# Nanobody mutations against a TIGR03089 family protein

The target was a TIGR03089 family protein from Actinomycetes.

Target sequence: MSGVGRGTLAGLLDRVADRSAPFVTHYDESTGERTELSATTAANWVAKTANFLVDELDAAPGTRLRLGLPTHWQRVVWLLSAWEVGAAVTDGPADIGVSGPELRADEPVRLAASLLPFGARFPDPPAGFVDLGAELPGQGDHFLALDPPTPDEVALDLGGTTLTHRQLLTTTVPDPRRLVVTPGDVGRDARLVTAAATGGGSLVLVTAADPDRRAAIAVQEQAT

Starting nanobody sequence: QVQLQESGGGLVQPGGSLRLSCAASGFTVSEAKMSWVRQAPGEGREWVSGILRLADLIDYADSVKGRFTIARDNVKNTLYLLMDSLKSDDTAVYYCAKGLRRDRKRGRLYADSWGQGTQVTVSS

Predicted starting complex, target first:
Amino acid sequence: MSGVGRGTLAGLLDRVADRSAPFVTHYDESTGERTELSATTAANWVAKTANFLVDELDAAPGTRLRLGLPTHWQRVVWLLSAWEVGAAVTDGPADIGVSGPELRADEPVRLAASLLPFGARFPDPPAGFVDLGAELPGQGDHFLALDPPTPDEVALDLGGTTLTHRQLLTTTVPDPRRLVVTPGDVGRDARLVTAAATGGGSLVLVTAADPDRRAAIAVQEQAT
Amino acid sequence: QVQLQESGGGLVQPGGSLRLSCAASGFTVSEAKMSWVRQAPGEGREWVSGILRLADLIDYADSVKGRFTIARDNVKNTLYLLMDSLKSDDTAVYYCAKGLRRDRKRGRLYADSWGQGTQVTVSS
């Protein structure tokens, strides 16, 4: 059971009314993969990731995390997980770097996501990186924050602009719709995740698709 | 059963050196986050240094950076703290800890397991 902090982004998935309904669906048209997570399933991934961050990496409020993943269901999990532990998601200097499939070794703690189906590990683990596919499955799927964020903790620090948990929540309009999402930056995705979770909506991420294929997926998924 | 036993403490003059050892049983030190924590008389426990389960991910408190070195010997299943250039402020009971989590807001340290501690005294 997460320690729900009022006015924070911790526990966002607990606020989704129908936790069995899809929260994030991802069509990766470069591979033909379709991955779909209910709010319950996404929360399990978030708990495992948050436990890993705290138990293995000493993450805490004020930890800085560069989230170098493209638009992907795993980026959604990592945003929510950073917020669970009070880490600031940044594009600048950071304590922890998450990257994949293109890797960057800029941070003292270097985490690699293969972005293979089902969060699979790398076939050949990259030297000098932690293979997330190897580490996350063994983590507990229930997270209890000993040091939860406060509403004034920084949630995003992007392009020299900071937003606290309170600011992101209060400046993001809840959205009840099922939205088609094309590739974009972390800040845009952070607002979409916040809007969907607070509004009872869901996201259909469509990557590597031409406009006709994207439109077909939108019809199939009953998304706008 | 997890057990941690520190040794190597003692009395040393300022500027001196000591090597602390933490013998571990019931788990493999290379497969755990390991830390050194100290407690000066009348004070709470203070994190000194840690080595994450993942190799080469080491950190130190600012007060000891450049003077102390943490290391582990996977063959002997032992964690070390090499302390150089010791100061009177380093006088404390030193503890080895497995799986340390820090509650920075409350100034508290939690761990899966603690050793019994070894006394380091730097005479002034």
């Amino acid at each position: 059971m997460s320690g729900v902090g009022r006015g924070t982004l911790a526990g966002l998935l607990d606020r989704v009314a129908d936790r069995s309904a899809p929260f994030v669906t991802h069509y990766d048209e470069s591979t033909g993969e379709r991955t779909e997570l209910s709010a319950t399933t996404a929360a399990n991934w978030v708990a495992k990731t948050a436990n890993f961050l705290v138990d293995e990496l000493d993450a805490a409020p004020g930890t800085r995390l560069r989230l170098g993943l493209p638009t992907h269901w795993q980026r959604v999990v990592w945003l929510l997980s950073a917020w669970e532990v009070g880490a600031a998601v940044t594009d600048g200097p950071a304590d922890i770097g998450v990257s994949g499939p293109e890797l960057r070794a800029d941070e003292p703690v270097r985490l690699a996501a293969s972005l293979l189906p089902f969060g699979a590990r790398f076939p050949d683990p990259p030297a000098g990186f932690v293979d997330l596919g190897a580490e996350l499955p063994g983590q507990g799927d229930h997270f209890l924050a000993l040091d939860p964020p406060t509403p004034d903790e920084v949630a995003l620090d992007l392009g020299g602009t900071t937003l606290t948990h309170r600011q992101l929540l209060t400046t993001t309009v809840p959205d009840p719709r099922r939205l088609v999402v094309t590739p974009g930056d972390v800040g845009r995705d952070a607002r979409l995740v916040t809007a969907a979770a607070t509004g009872g909506g869901s996201l259909v991420l469509v990557t590597a698709a031409d406009p006709d294929r994207r439109a077909a997926i939108a019809v199939q998924e009953q998304a706008t | 059963q997890v057990q941690l036993q520190e040794s190597g403490g003692g009395l040393v003059q300022p500027g001196g050196s000591l090597r602390l050892s933490c013998a571990a049983s019931g788990f493999t030190v290379s497969e755990a986050k390991m830390s050194w924590v100290r407690q000066a008389p009348g004070e709470g426990r203070e994190w000194v240094s840690g080595i994450l389960r993942l190799a080469d991910l080491i950190d130190y408190a600012d007060s000891v950076k450049g003077r102390f070195t943490i290391a582990r010997d996977n063959v002997k299943n032992t964690l070390y703290l090499l302390m150089d250039s010791l100061k009177s402020d380093d006088t404390a009971v030193y503890y080895c800890a497995k799986g340390l989590r820090r509650d920075r807001k409350r100034g508290r340290l939690y761990a899966d397991s603690w050793g019994q501690g070894t006394q380091v005294t730097v005479s002034s």

All structures and changes in binding were predicted by computation, and none was measured.

## Arg102 to Tyr

Arg102, in the binder's CDR3, only grazed target Asp58 and Asp147. Introduced into the starting design, the first incumbent, Arg102 to Tyr produced a predicted loss in binding. The mutant could not be placed reliably on the target and was dropped. A positive charge near two aspartates may have helped even without close contact.

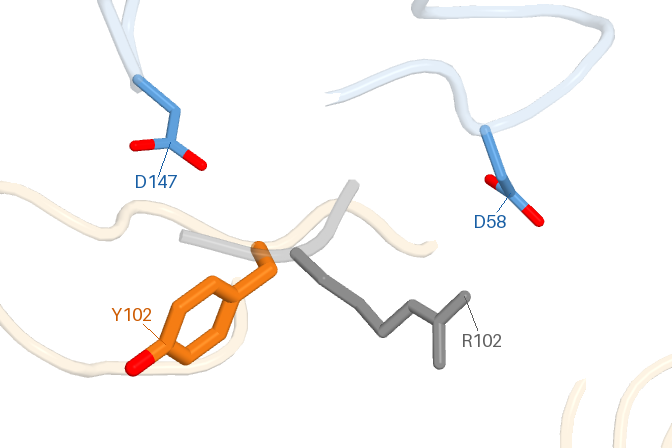
Arg102 to Tyr, with the old side chain in gray, the new one in orange, and target Asp58 and Asp147 in blue. Only one of the repeated predictions is pictured each time, with dashes for its possible hydrogen bonds; the description keeps to bonds found in a majority of the models.

## Leu52 to Ile

Binder Leu52, in CDR2, rested against Leu57 in a target helix. With Ile in its place, predicted binding diminished, and the incumbent stood. No dependable bound structure emerged. Since the two residues are equal in size and both hydrophobic, the shape of the side chain probably mattered.

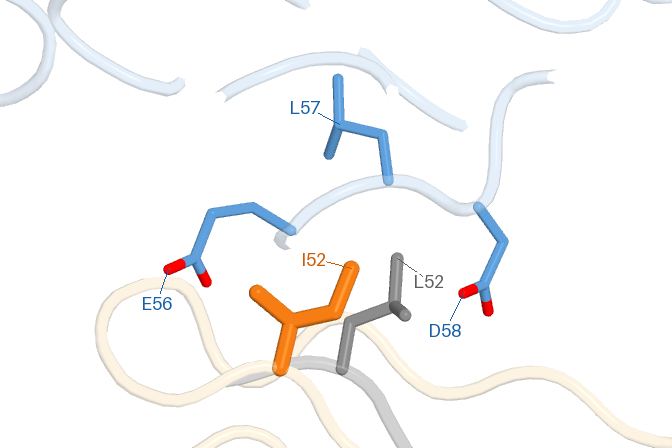
Leu52 to Ile, shown with target Glu56, Leu57 and Asp58.

## Leu57 to Arg

The binder's own Leu57, also in CDR2, lay against target Pro108 and Val109. The predicted outcome of Leu57 to Arg was an improvement in binding, and this mutant became the incumbent. Arg57 still leaned on Pro108 but gained no new partner, so the contacts did not explain the result. Its charge may have suited the generally acidic site.

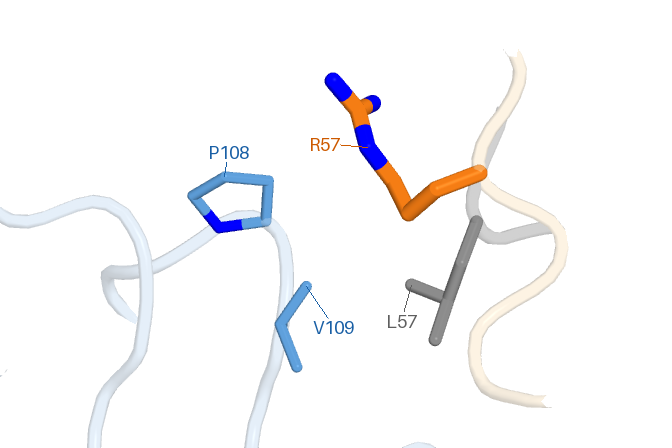
Binder Leu57 to Arg, beside target Pro108 and Val109.

## Lys105 to Phe

Lys105 in CDR3 formed a hydrogen bond with the backbone of target Pro148. In silico, Lys105 to Phe lowered affinity, so Lys stayed. Phe105 found no lasting contact, and binder Lys33 stopped packing against target Asp58. A phenyl ring cannot donate a hydrogen bond, which probably loosened the hold on this target loop.

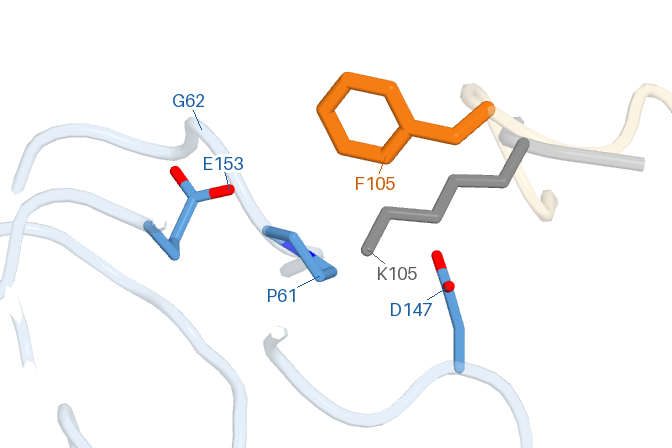
Lys105 to Phe, with the old binder laid onto the new pose near target Pro61, Gly62, Asp147 and Glu153.

## Asp103 to Phe

Asp103 in CDR3 just brushed target Leu146. When it was changed to Phe, modelled recognition of the target continued about unaltered, and the incumbent was retained. Phe103 settled against Leu146, but binder Tyr110 lost its contact with that residue, and binder Lys33 its packing against target Asp58. The gain and the losses may have cancelled.

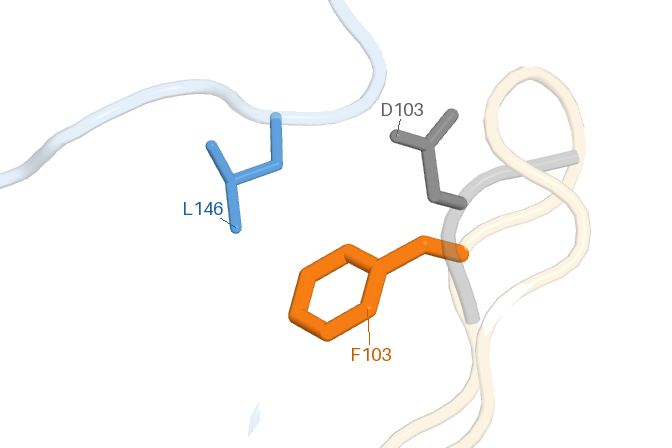
Asp103 to Phe, next to target Leu146.

## Lys33 to His

Lys33 in CDR1 lay along target Asp58, formed a salt bridge with it, and hydrogen-bonded to the backbone of target Asp55. According to the model, Lys33 to His greatly diminished binding. The mutant had no trustworthy pose and was discarded. Histidine is shorter and mostly uncharged, so it probably supplied neither the reach nor the charge of lysine.

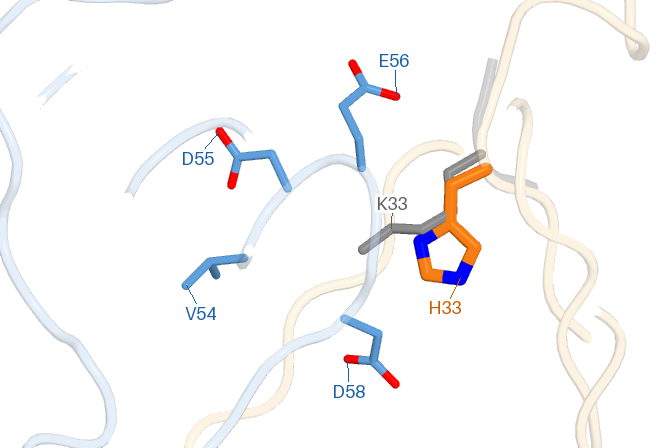
Lys33 to His, with target Val54, Asp55, Glu56 and Asp58.

## Leu54 to Ile

Leu54 in CDR2 touched target Phe52, Val130 and Glu135. Introduced into the incumbent, Leu54 to Ile produced a gain in predicted binding and was carried forward with Arg57. Ile54 kept Phe52 and Val130 and exchanged Glu135 for target Leu57. Branching closer to the backbone apparently directed the side chain toward a wholly hydrophobic set of partners.

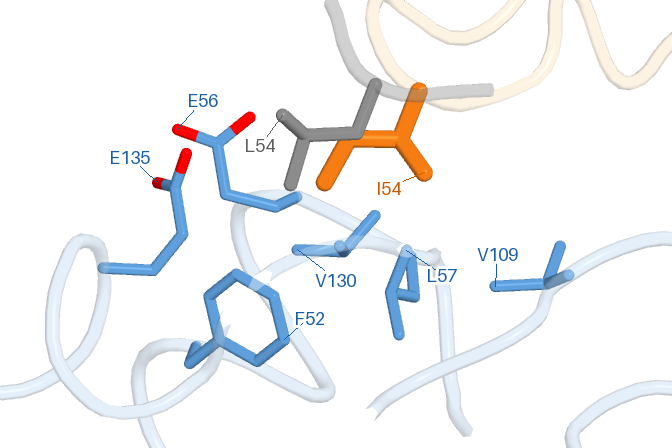
Leu54 to Ile, among target Phe52, Glu56, Leu57, Val109, Val130 and Glu135.

## Leu52 to Ala

Binder Leu52 still sat against target Leu57. In the Ala mutant, computed binding diminished sharply, and Leu was kept. Ala52 merely skimmed target Glu56. Binder Arg101 gained contacts with target Asn51 and Val54, but binder Lys33 and Arg57 lost their packing against target Asp58 and Pro108, respectively. A methyl group was probably too small to fill the space that leucine left.

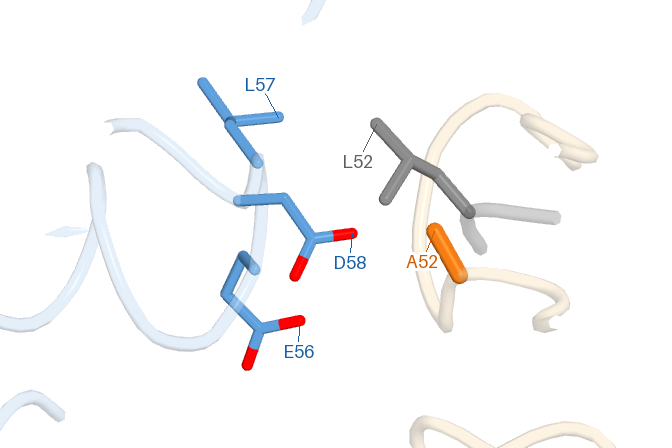
Leu52 to Ala, near target Glu56, Leu57 and Asp58.

## Arg53 to Trp and Leu100 to Asp

Arg53 in CDR2 made salt bridges with target Glu56 and Glu135, while Leu100 in CDR3 lightly touched target Asp58. The predicted outcome of Arg53 to Trp with Leu100 to Asp was a large loss in binding, and neither was kept. No reliable pose was found. Trp could not form the salt bridges, and Asp100 may have repelled Asp58, but the two effects could not be separated.

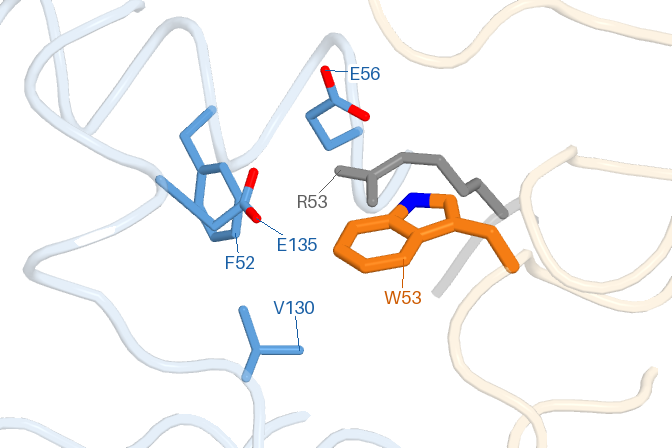
Arg53 to Trp, with target Phe52, Glu56, Val130 and Glu135.

## Leu52 to Trp and Arg106 to Ser

Binder Leu52 contacted target Leu57, and Arg106 in CDR3 scarcely reached target Leu146. In silico, Leu52 to Trp with Arg106 to Ser lowered affinity greatly, leaving the incumbent in place. The bound arrangement was uncertain. The bulky indole may have crowded the target helix, although the removal of a positive charge could also have contributed.

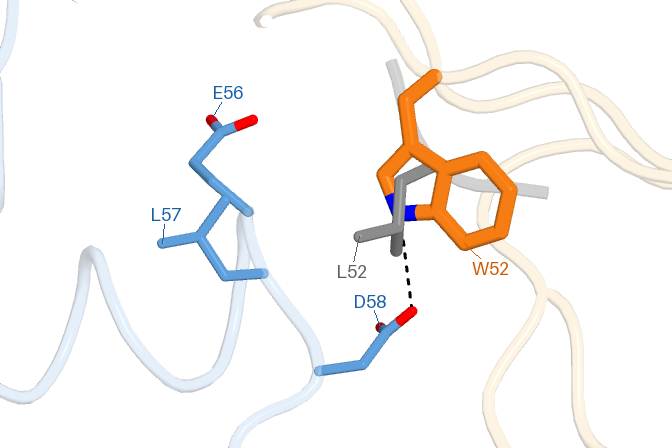
Leu52 to Trp, beside target Glu56, Leu57 and Asp58.

## Asp103 to Gln

Binder Asp103 still made only glancing contact with target Leu146. When Gln replaced it, predicted recognition improved, and the mutant became the incumbent. Gln103 both packed against Leu146 and hydrogen-bonded to its backbone. Neighbouring Arg104 gained packing against target Ala60 and hydrogen bonds to target Asp58 and Asp147, while binder Arg101 lost its salt bridge to target Asp55. The amide offered a donor that Asp and Phe lacked, which probably anchored CDR3, and removing a negative charge near Asp147 may have helped.

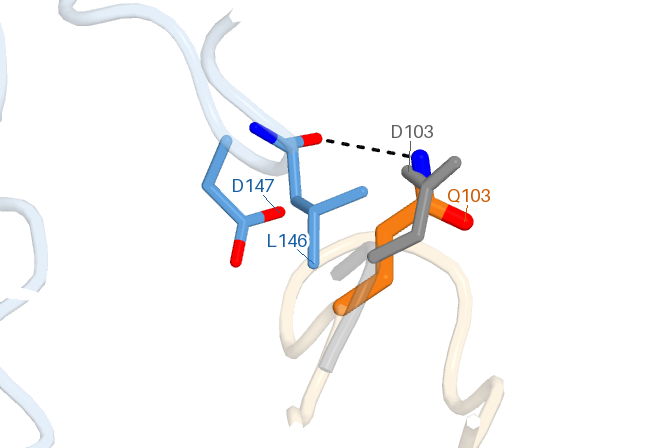
Asp103 to Gln, with target Leu146 and Asp147.

## Lys105 to Gln and Leu109 to Val

Binder Lys105 lay against target Asp147, hydrogen-bonded to it through its own backbone, and also bonded to the backbone of target Pro148. Leu109, further along CDR3, had no consistent target partner. According to the model, Lys105 to Gln with Leu109 to Val enhanced binding, and both entered the incumbent.

Gln105 reproduced the contacts of lysine, Val109 remained without a partner, and binder Lys33 gained a hydrogen bond to the backbone of target Val54. A subtle resettling of the binder may have been responsible, but neither mutation could be credited alone.

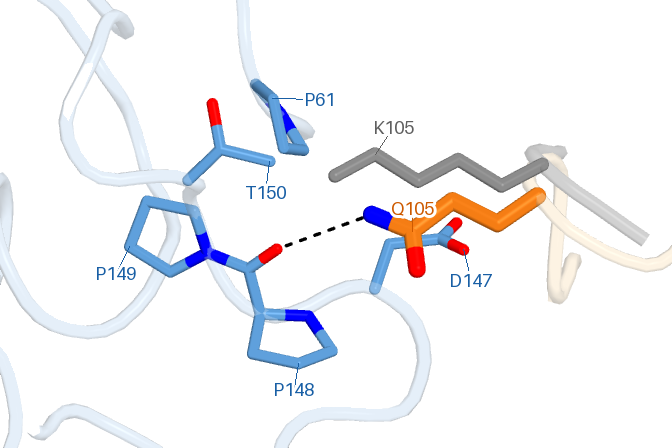
Lys105 to Gln, near target Pro61, Asp147, Pro148, Pro149 and Thr150.

## Ile54 to Leu and Gln105 to Tyr

Binder Ile54 touched target Phe52, Leu57 and Val130, and binder Gln105 held target Asp147 and Pro148. Introduced into the incumbent, Ile54 to Leu with Gln105 to Tyr produced a large predicted loss in binding, and the pair was dropped. Leu54 traded target Leu57 back for Glu135, Tyr105 kept only its backbone bond to Asp147, and binder Lys33 lost its bond to target Val54. Both mutations plausibly contributed, since Leu54 and an aromatic residue at 105 had each fared worse before.

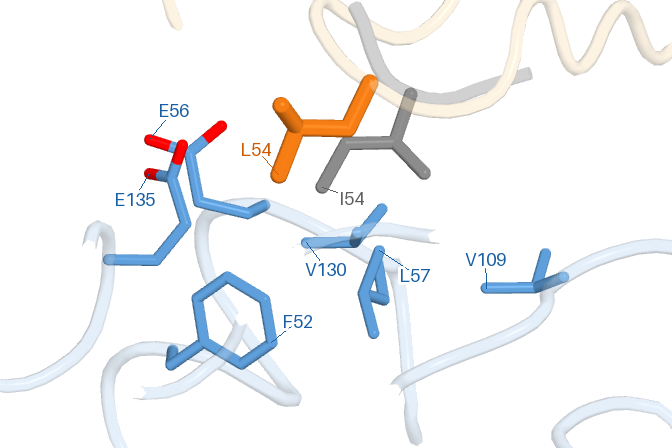
Ile54 to Leu, among target Phe52, Glu56, Leu57, Val109, Val130 and Glu135.

## Leu52 to Gly and Gln103 to Thr

Binder Leu52 rested on target Leu57, while binder Gln103 packed against and bonded to target Leu146. In the mutant carrying Gly52 and Thr103, predicted binding diminished greatly, so the incumbent stood. Gly52 made no stable contact, and Thr103 touched target Leu146 and Asp147 without the hydrogen bond.

The binder shifted: its Ile54 moved from target Leu57 to Glu56, its Arg57 left Pro108, and its Arg104 reached Pro61 and Glu153. Weakening anchors in two loops at once probably allowed the slide, though the share of each was unknown.

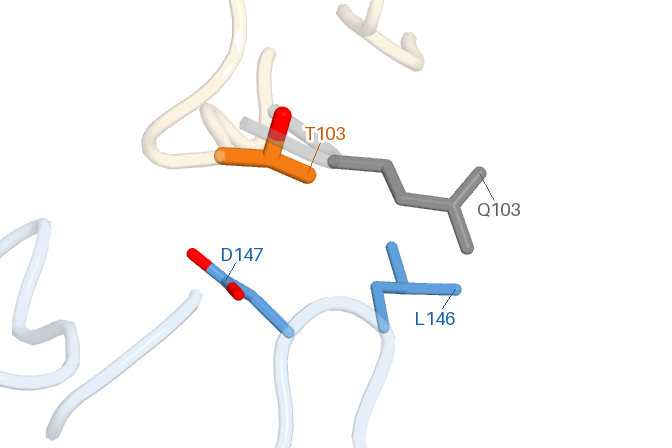
Gln103 to Thr, next to target Leu146 and Asp147.

## Leu100 to Thr

Binder Leu100 had only marginal contact with target Asp58. The computed outcome of Leu100 to Thr was a loss in binding, and Leu remained. Thr100 grazed target Asp55 and Asp58, and binder Lys33 lost its bond to the backbone of target Val54. Leucine may have acted indirectly, with its hydrophobic bulk supporting the binding loops.

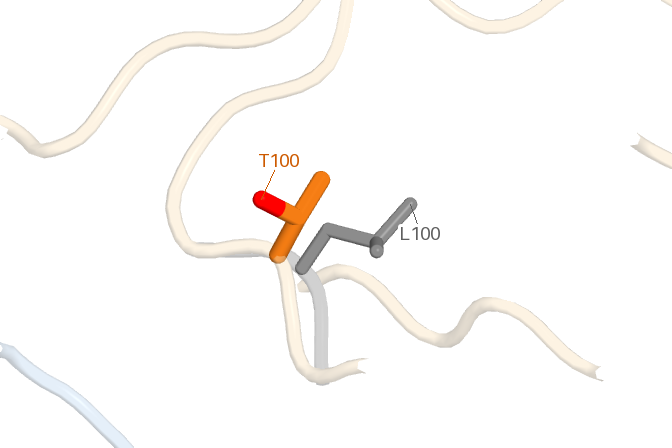
Leu100 to Thr, with no target residue close enough to be drawn.

## Arg101 to Tyr

In the incumbent, Arg101 of CDR3 only skirted target Asp55 and Leu146. In silico, Arg101 to Tyr lowered affinity steeply and was not adopted. Tyr101 packed against target Val54 and Leu146 and bonded to the backbone of Asp147. However, binder Lys33 lost its bond to Val54, and binder Tyr110 came away from Leu146. Those losses, together with the missing charge, probably outweighed the new contacts.

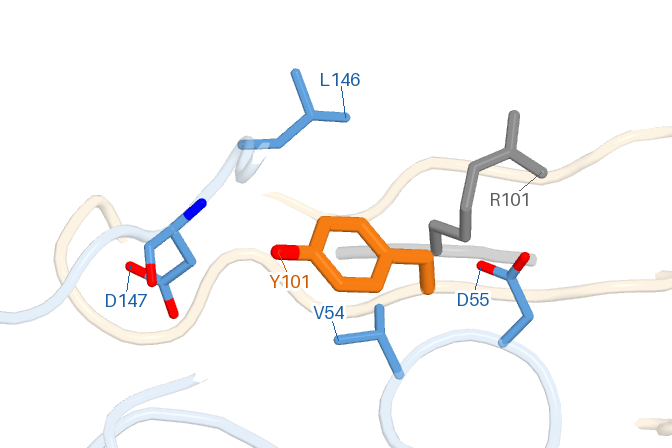
Arg101 to Tyr, with target Val54, Asp55, Leu146 and Asp147.

## Gln103 to His

Binder Gln103 held target Leu146 through packing and a hydrogen bond to its backbone. When His replaced it, predicted recognition deteriorated, and Gln was retained. His103 preserved both interactions and added a hydrogen bond to target Asp147, so the contacts did not account for the loss. The rigid ring may have fitted less easily than a flexible amide side chain.

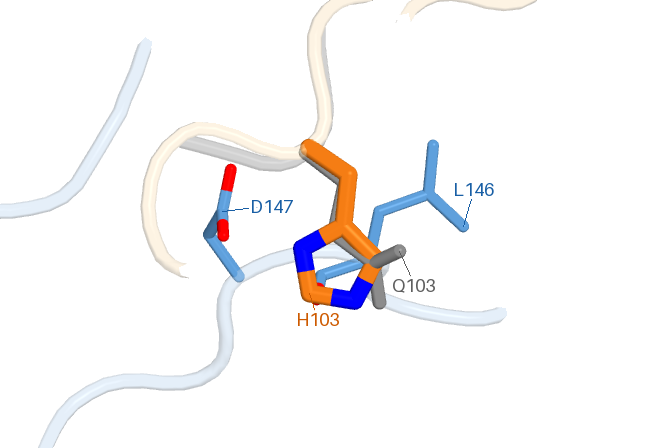
Gln103 to His, beside target Leu146 and Asp147.

## The final design

The best design carried Leu54 to Ile, Leu57 to Arg, Asp103 to Gln, Lys105 to Gln and Leu109 to Val. It was predicted to bind far better than the starting nanobody, and its interface was modelled with confidence.

Final sequence: QVQLQESGGGLVQPGGSLRLSCAASGFTVSEAKMSWVRQAPGEGREWVSGILRIADRIDYADSVKGRFTIARDNVKNTLYLLMDSLKSDDTAVYYCAKGLRRQRQRGRVYADSWGQGTQVTVSS

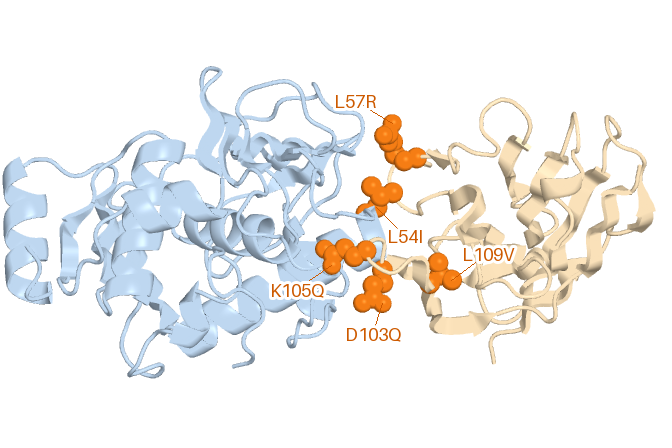
The whole final complex, with the target in pale blue, the binder in pale orange, and side chains that differ from the start as orange spheres.

## What this target wanted from a binder

The predictions favored positive charges facing the target's acidic residues: binder Lys33 at Asp58, where it also bonded to the backbone of Val54 and Asp55, and binder Arg53 at Glu56 and Glu135. Beside these, they favored aliphatic side chains of a particular shape, with binder Leu52 on target Leu57 and binder Ile54 among target Phe52, Leu57 and Val130. Binder Arg57 was preferred to Leu against target Pro108 and Val109.

In CDR3, the predictions favored flexible hydrogen-bond donors, Gln103 and Gln105, along the target loop from Leu146 to Pro148. Binder Arg104 supported them at target Ala60 and Asp147, as did binder Tyr110 at Leu146.

The predictions disfavored shrinking or reshaping binder Leu52, replacing Lys33 with His, making Leu100 polar, and placing His at 103 or an aromatic ring at 105. They also disfavored Tyr in place of Arg101 or Arg102, so even residues with little direct contact were not free to change.